# Reading a minibinder interface on a tail protein

The binder covers a face of the target built mostly from strands, where exposed valines lie among basic side chains and a loop adds a proline and a tyrosine. The target is a tail protein from metagenomes, possibly a single domain of it.

Target sequence: MSPYSRETTKSIAAENTFSDKMKLHGKFVFRLRGTWSATVVLQRSEDEGTTWDDVDSYAANTVLVGEEIERGIYYRFGVKTGGYTSGTVAGRLSQ

Starting minibinder: MNPEDVPVTPEELNDFLNELADTDPALLIRIMPEGKKGKTPEETAGEDYPRIVEELRRRKLAA

Predicted starting complex, target first:
């Protein structure tokens, strides 16, 4: 049983590939695992997924805690066009 | 043995953080720094090194 109420996961092995969006508020955990070379972006949307802002980018495996204080905000993660080199990124965004 | 004498490698720290992410996110949230943009867990752990490393050292001593 997962200790999280909800999550979105994605295995990424190509450019222009993103996780499903997830509406989240409060504390959340973002994790990247695997053997890979790419630029992974964490993105945030204020318009329910119509447009996305890059919050940050990552070039290596990570475990971090973030916090979203606004309601109605969506997050996703992915690899943009031009951002993929090799391997498979195992990503999870959860709360 | 004093906790400060217990060695901790970067690999052990990363494994510990991944374990907490899977099993005890409440503790992970408590010991991780808040609001650090652009920081990896390794960078973040370095700034909160005493809390994260102390907890890992306590667990190694209790094992």

The binder's first helix sets L17 against target V63 and D22 against target R31 and R92, while its second helix lies across target P3, Y4, K27, V29 and V65.

All structures and outcomes here are computed, not measured. Each candidate makes replacements in the binder and is compared with the reference, the best design so far.

## 1. N18Q and I52L

Binder N18 hydrogen-bonds through its backbone to target R31, and I52 has no steady target contact. Do N18Q and I52L compromise predicted binding?

No, they improve it, and this candidate becomes the reference. Q18 hydrogen-bonds to target R31 and the backbone of L32, and packs against R33 and V63. Binder A21 and L28 also gain contact with V63. With L52 still off the interface, glutamine's extra reach is the likelier cause, though neither replacement is tested alone.

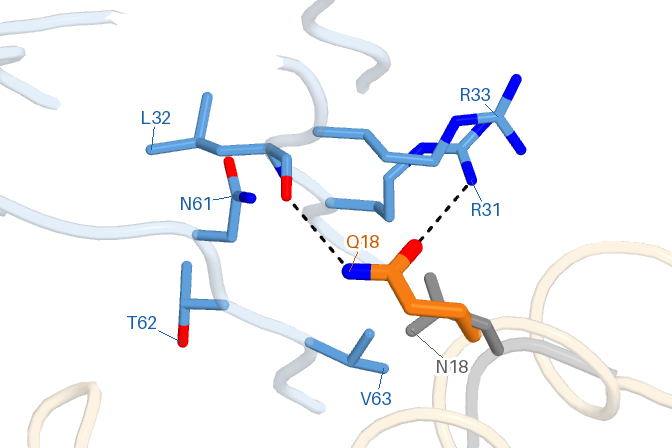
N18Q beside target R31, L32, R33 and V63, with the old side chain gray, the new one orange and target residues blue. In every panel, a dashed line is a polar contact in that particular model; the text goes by what most predictions agree on, which may be fewer bonds.

## 2. Q18W, L28K, I29T and K37G

Binder Q18 holds its new hydrogen bonds, L28 covers target V29, V63 and V65, I29 touches K27 and V65, and K37 grazes D56 and Y58. What happens to predicted binding with these four replacements?

It decreases sharply, and no reliable pose emerges. Putting a charge against the valines and removing the amide at 18 are both plausible causes.

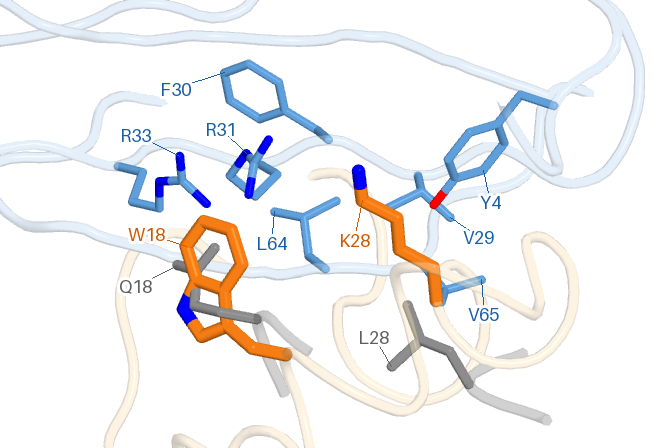
Q18W and L28K laid onto the reference pose, near target V29, R31, R33 and V65.

## 3. L17F and L28Y

Both binder leucines touch target V63, and L28 also meets V29 and V65. Would L17F and L28Y be a predicted upgrade?

No, a large downgrade, with the binder's placement uncertain. Aromatic rings may fit poorly where leucines nestle against the valines.

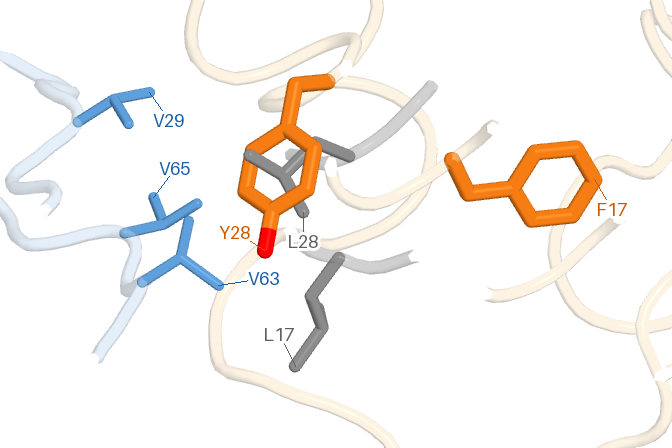
L28Y and L17F with target V29, V63 and V65.

## 4. I31L, E34P, K37H and R51E

Binder E34 forms a salt bridge with target K27, K37 brushes D56 and Y58, and I31 and R51 make no lasting contact. Do these replacements leave predicted affinity intact?

It actually increases, and all four enter the reference. P34 packs against target K27, V65, G66 and E67, while the other three have no steady contact. Binder M32 shifts from target V65 to L64, and A21 loses V63. Proline may help by stiffening the loop and removing a negative charge near target E67, but its share is not isolated.

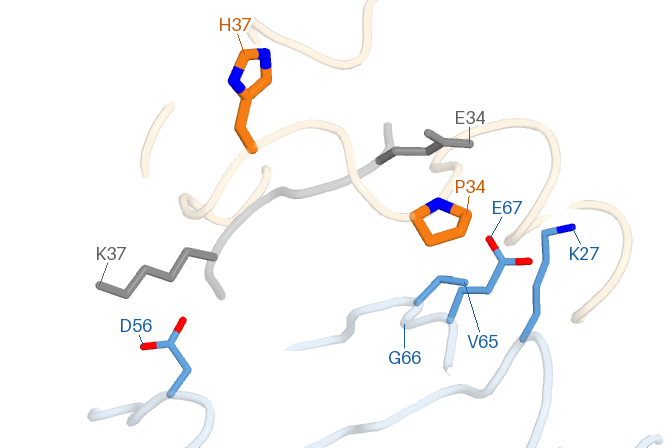
E34P and K37H with target K27, D56, V65, G66 and E67.

## 5. Q18S and E42R

Binder Q18 engages target R31, L32, R33 and V63, whereas E42 only skims N61, T62 and V63. Do Q18S and E42R compromise predicted binding?

Yes, they do, so the reference stays. S18 keeps only a hydrogen bond from its backbone to target R31. R42 gains one to the backbone of target N61, apparently too little to offset the shorter side chain at 18.

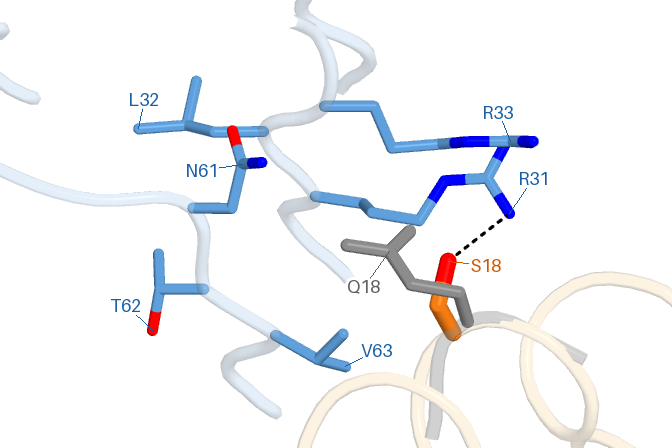
Q18S with target R31, L32, R33 and V63.

## 6. Q18I and D22Q

Binder Q18 hydrogen-bonds to target R31 and L32, and D22 now forms salt bridges with R31, R33 and R92. What happens to predicted binding with Q18I and D22Q?

It falls steeply, leaving no trustworthy pose. Isoleucine's side chain cannot hydrogen-bond and glutamine is uncharged, so the arginine cluster probably loses two partners at once.

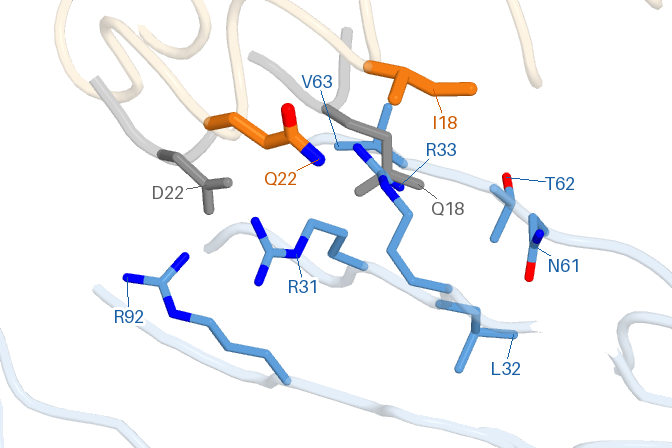
Q18I and D22Q with target R31, L32, R33 and R92.

## 7. P3V and D48N

Neither binder P3, in a loop, nor D48, in the fourth helix, steadily touches the target. Would P3V and D48N be a predicted upgrade?

Yes, an upgrade, and both are carried forward. Neither new residue makes steady contact, and binder M32 loses target L64. The contacts do not explain this gain.

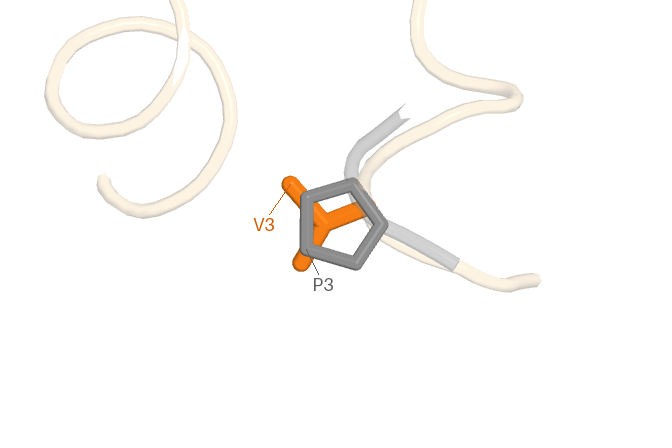
P3V, with the old binder laid onto the new pose and no target residue close enough to draw.

## 8. L17I, A21K, P25D and H37A

Binder L17 touches target V63, the A21 backbone hydrogen-bonds to Y4 and R92, P25 rests on P3 and Y4, and H37 now contacts D56. Do these replacements leave predicted affinity intact?

No, it drops heavily, and the pose is unresolved. Lysine may crowd and repel target R92, while aspartate seems ill suited to packing against two rings.

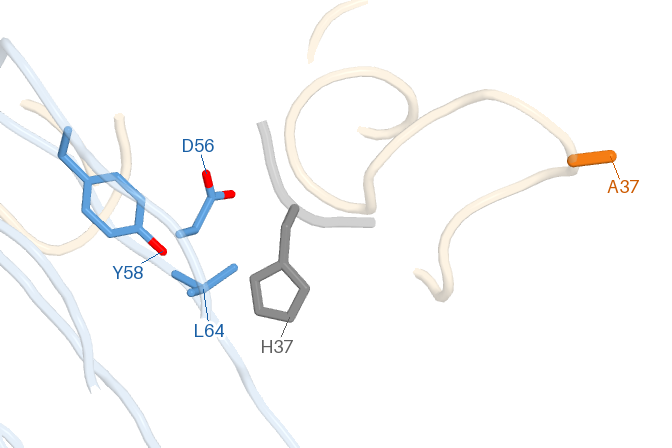
H37A laid onto the reference pose, near target D56, Y58 and L64.

## 9. Q18R, D22F, P34Q and H37L

Binder Q18 and D22 engage the target's arginines, P34 covers K27 and V65 through E67, and H37 touches D56. Do these replacements compromise predicted binding?

Yes, severely, and no convincing complex forms in the model. Adding a positive charge and removing a negative one beside three arginines is a likely source of trouble.

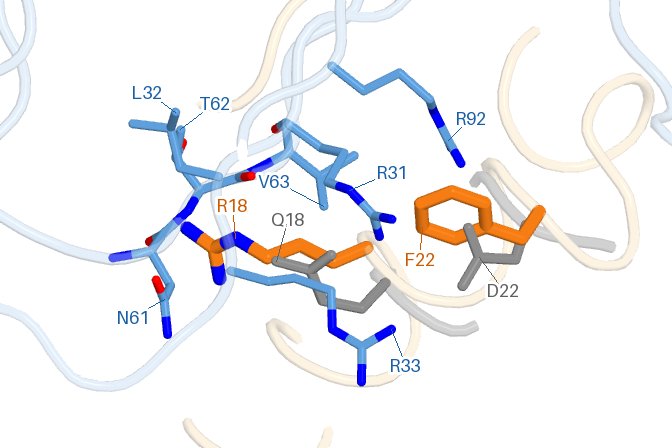
Q18R and D22F laid onto the reference pose, near target R31, R33 and R92.

## 10. D22M, P34I, G35V and G38Y

Binder D22 pairs with the target's arginines, P34 lies over V65 and its neighbors, G35 grazes V65, and G38 has no steady contact. What do these replacements do to predicted binding?

It decreases greatly, with no dependable pose. Methionine cannot form the salt bridges, and replacing a proline and two glycines may distort the loop.

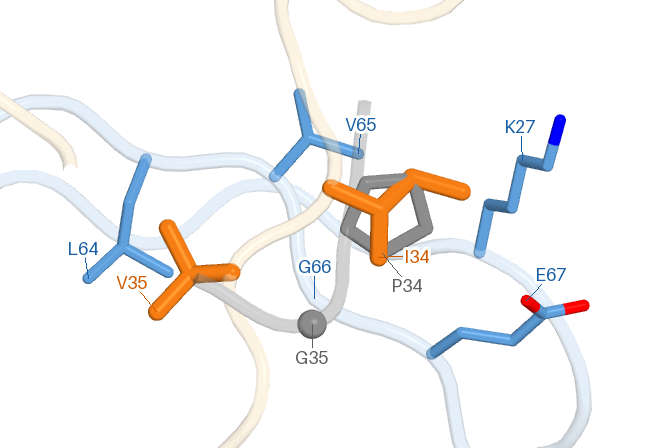
P34I and G35V with target K27, V65, G66 and E67.

## 11. A21R, D22N, L28I and P34I

Binder A21 and D22 both meet target R92, L28 spans the three valines, and P34 touches K27 and V65 through E67. Would these replacements be a predicted upgrade?

No, a major downgrade, without a clear pose. Asparagine keeps aspartate's shape but not its charge, and the added arginine probably worsens the mismatch with this basic patch.

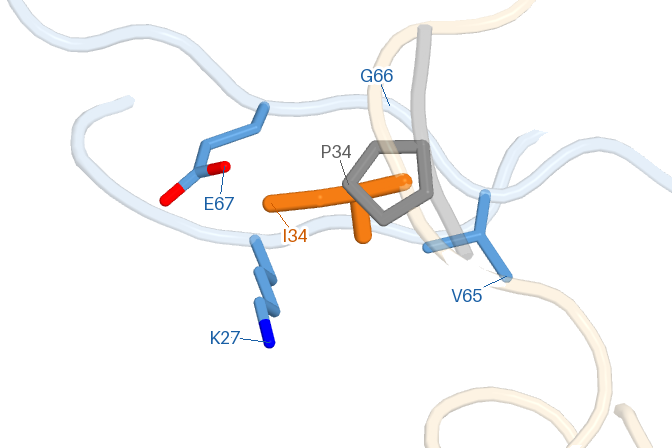
P34I laid onto the reference pose, near target K27, V65, G66 and E67.

## 12. Q18H, A21M, P25Y and H37L

Binder Q18 bonds to target R31 and L32, A21 and P25 sit against Y4, and H37 meets D56. Is predicted affinity intact after these replacements?

No, it plunges, and the placement is doubtful. Larger side chains at 21 and 25 may hold the helices off the surface, and histidine may miss glutamine's hydrogen bonds.

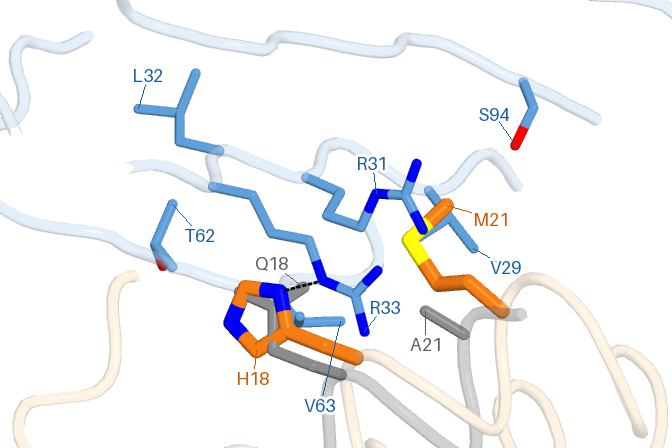
Q18H and A21M with target V29, R31, L32, R33 and V63.

## 13. Q18N, L31I, P34E and H37K

Binder Q18 contacts target R31 through R33 and V63, P34 lies by K27 and E67, H37 touches D56, and L31 has no steady partner. Does restoring the four starting residues compromise predicted binding?

Yes, badly, and no credible pose remains. This fits a role for Q18 and P34, but the starting contacts do not explain why the pose is lost altogether.

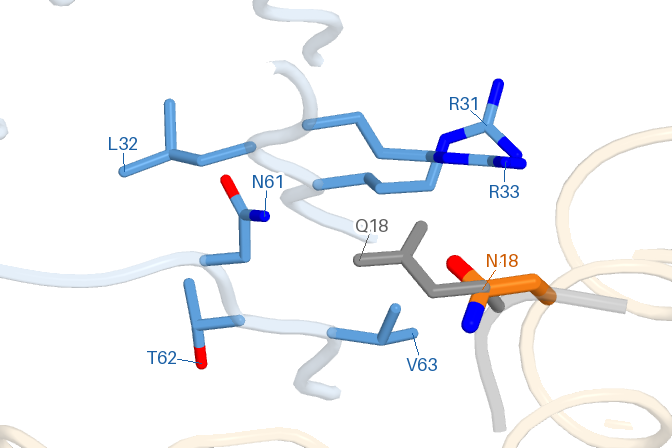
Q18N with target R31, L32, R33 and V63.

## 14. L17E and H37G

Binder L17 packs against target V63, and H37 against D56. What happens to predicted binding with L17E and H37G?

It decreases markedly, and the model cannot place the binder reliably. Burying glutamate against valine is probably costly, though losing the histidine may also matter.

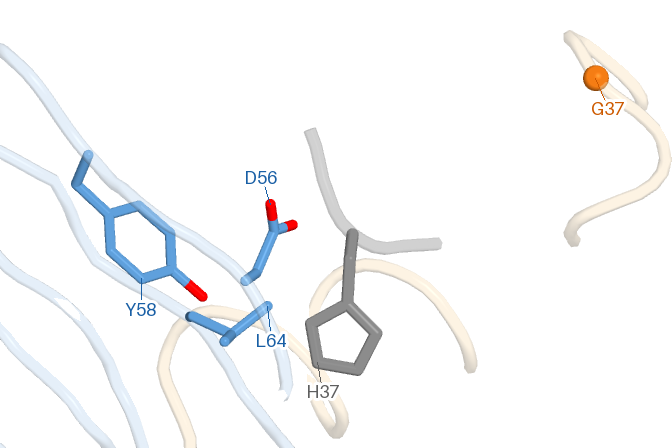
H37G laid onto the reference pose, near target D56, Y58 and L64.

## 15. A21K and P25A

The binder's A21 backbone bonds to target Y4 and R92, and P25 rests on P3 and Y4. Would A21K and P25A be a predicted upgrade?

No, a steep downgrade, with no settled pose. The close backbone approach at 21 may leave little room for lysine, and alanine offers less packing surface than proline.

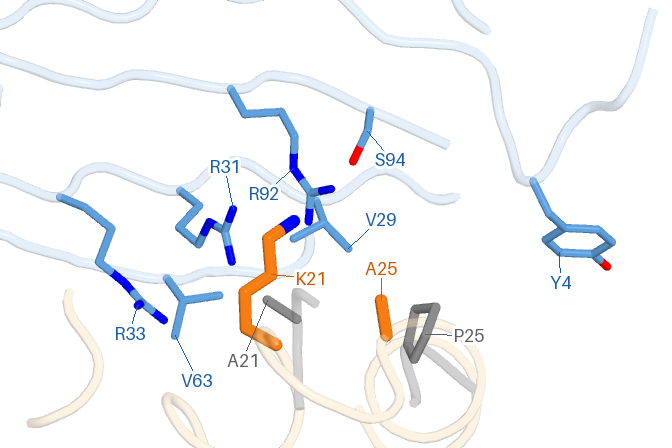
A21K and P25A with target Y4, V29, R31 and R92.

## 16. A21L, L28F, I29V and P34I

Binder A21 meets target Y4 and R92, while L28, I29 and P34 surround V65. Do these nonpolar replacements leave predicted affinity intact?

No, it drops a long way, and the pose is unreliable. Hydrophobic character alone seems insufficient, which suggests that shape matters at one or more of these positions.

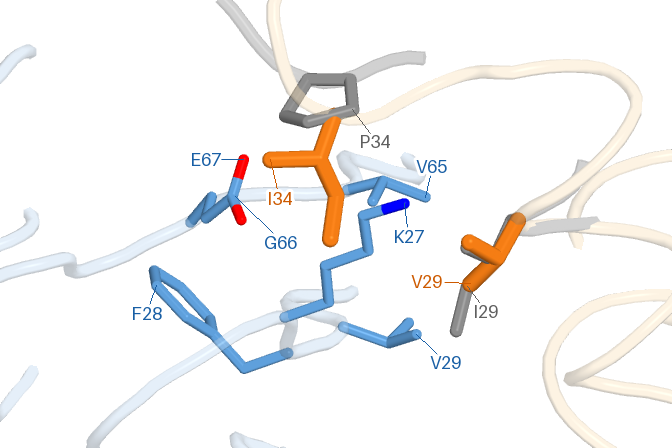
P34I and I29V laid onto the reference pose, near target K27, V29, V65 and E67.

## The resulting design

Candidate 7 is the overall best, with a confidently modelled interface and far better predicted binding than the start. It carries P3V, N18Q, I31L, E34P, K37H, D48N, R51E and I52L.

Final sequence: MNVEDVPVTPEELNDFLQELADTDPALLIRLMPPGKHGKTPEETAGENYPELVEELRRRKLAA

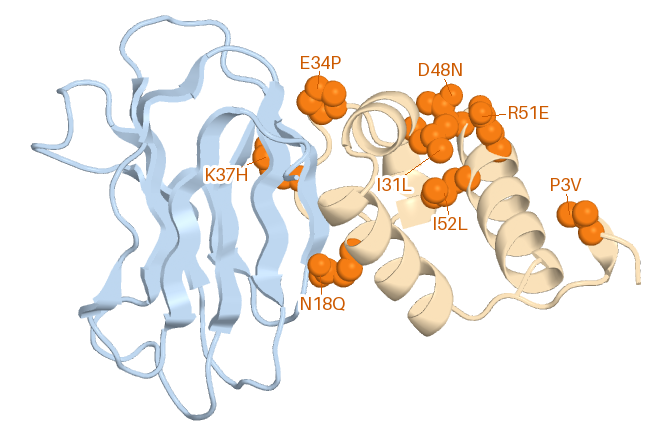
The final complex, with the target pale blue, the binder pale orange and side chains that differ from the start as orange spheres.

## What this target wants

Every candidate combines replacements, so these preferences are inferences. Facing target R31, R33 and R92, the predictions favor glutamine at binder position 18, long enough to reach the L32 backbone, and a negatively charged aspartate at 22. Beside target P3 and Y4, they favor a small alanine at 21 and proline at 25.

Over the target's valines, they favor aliphatic side chains, namely binder L17, L28 and I29, with P34 covering the K27 and E67 edge. Binder H37 may add support at target D56, although that contact is not steady in every model.

The predictions argue against neutralizing binder position 22, enlarging 21, adding positive charge near the arginines, and placing charges or aromatic rings against the valines.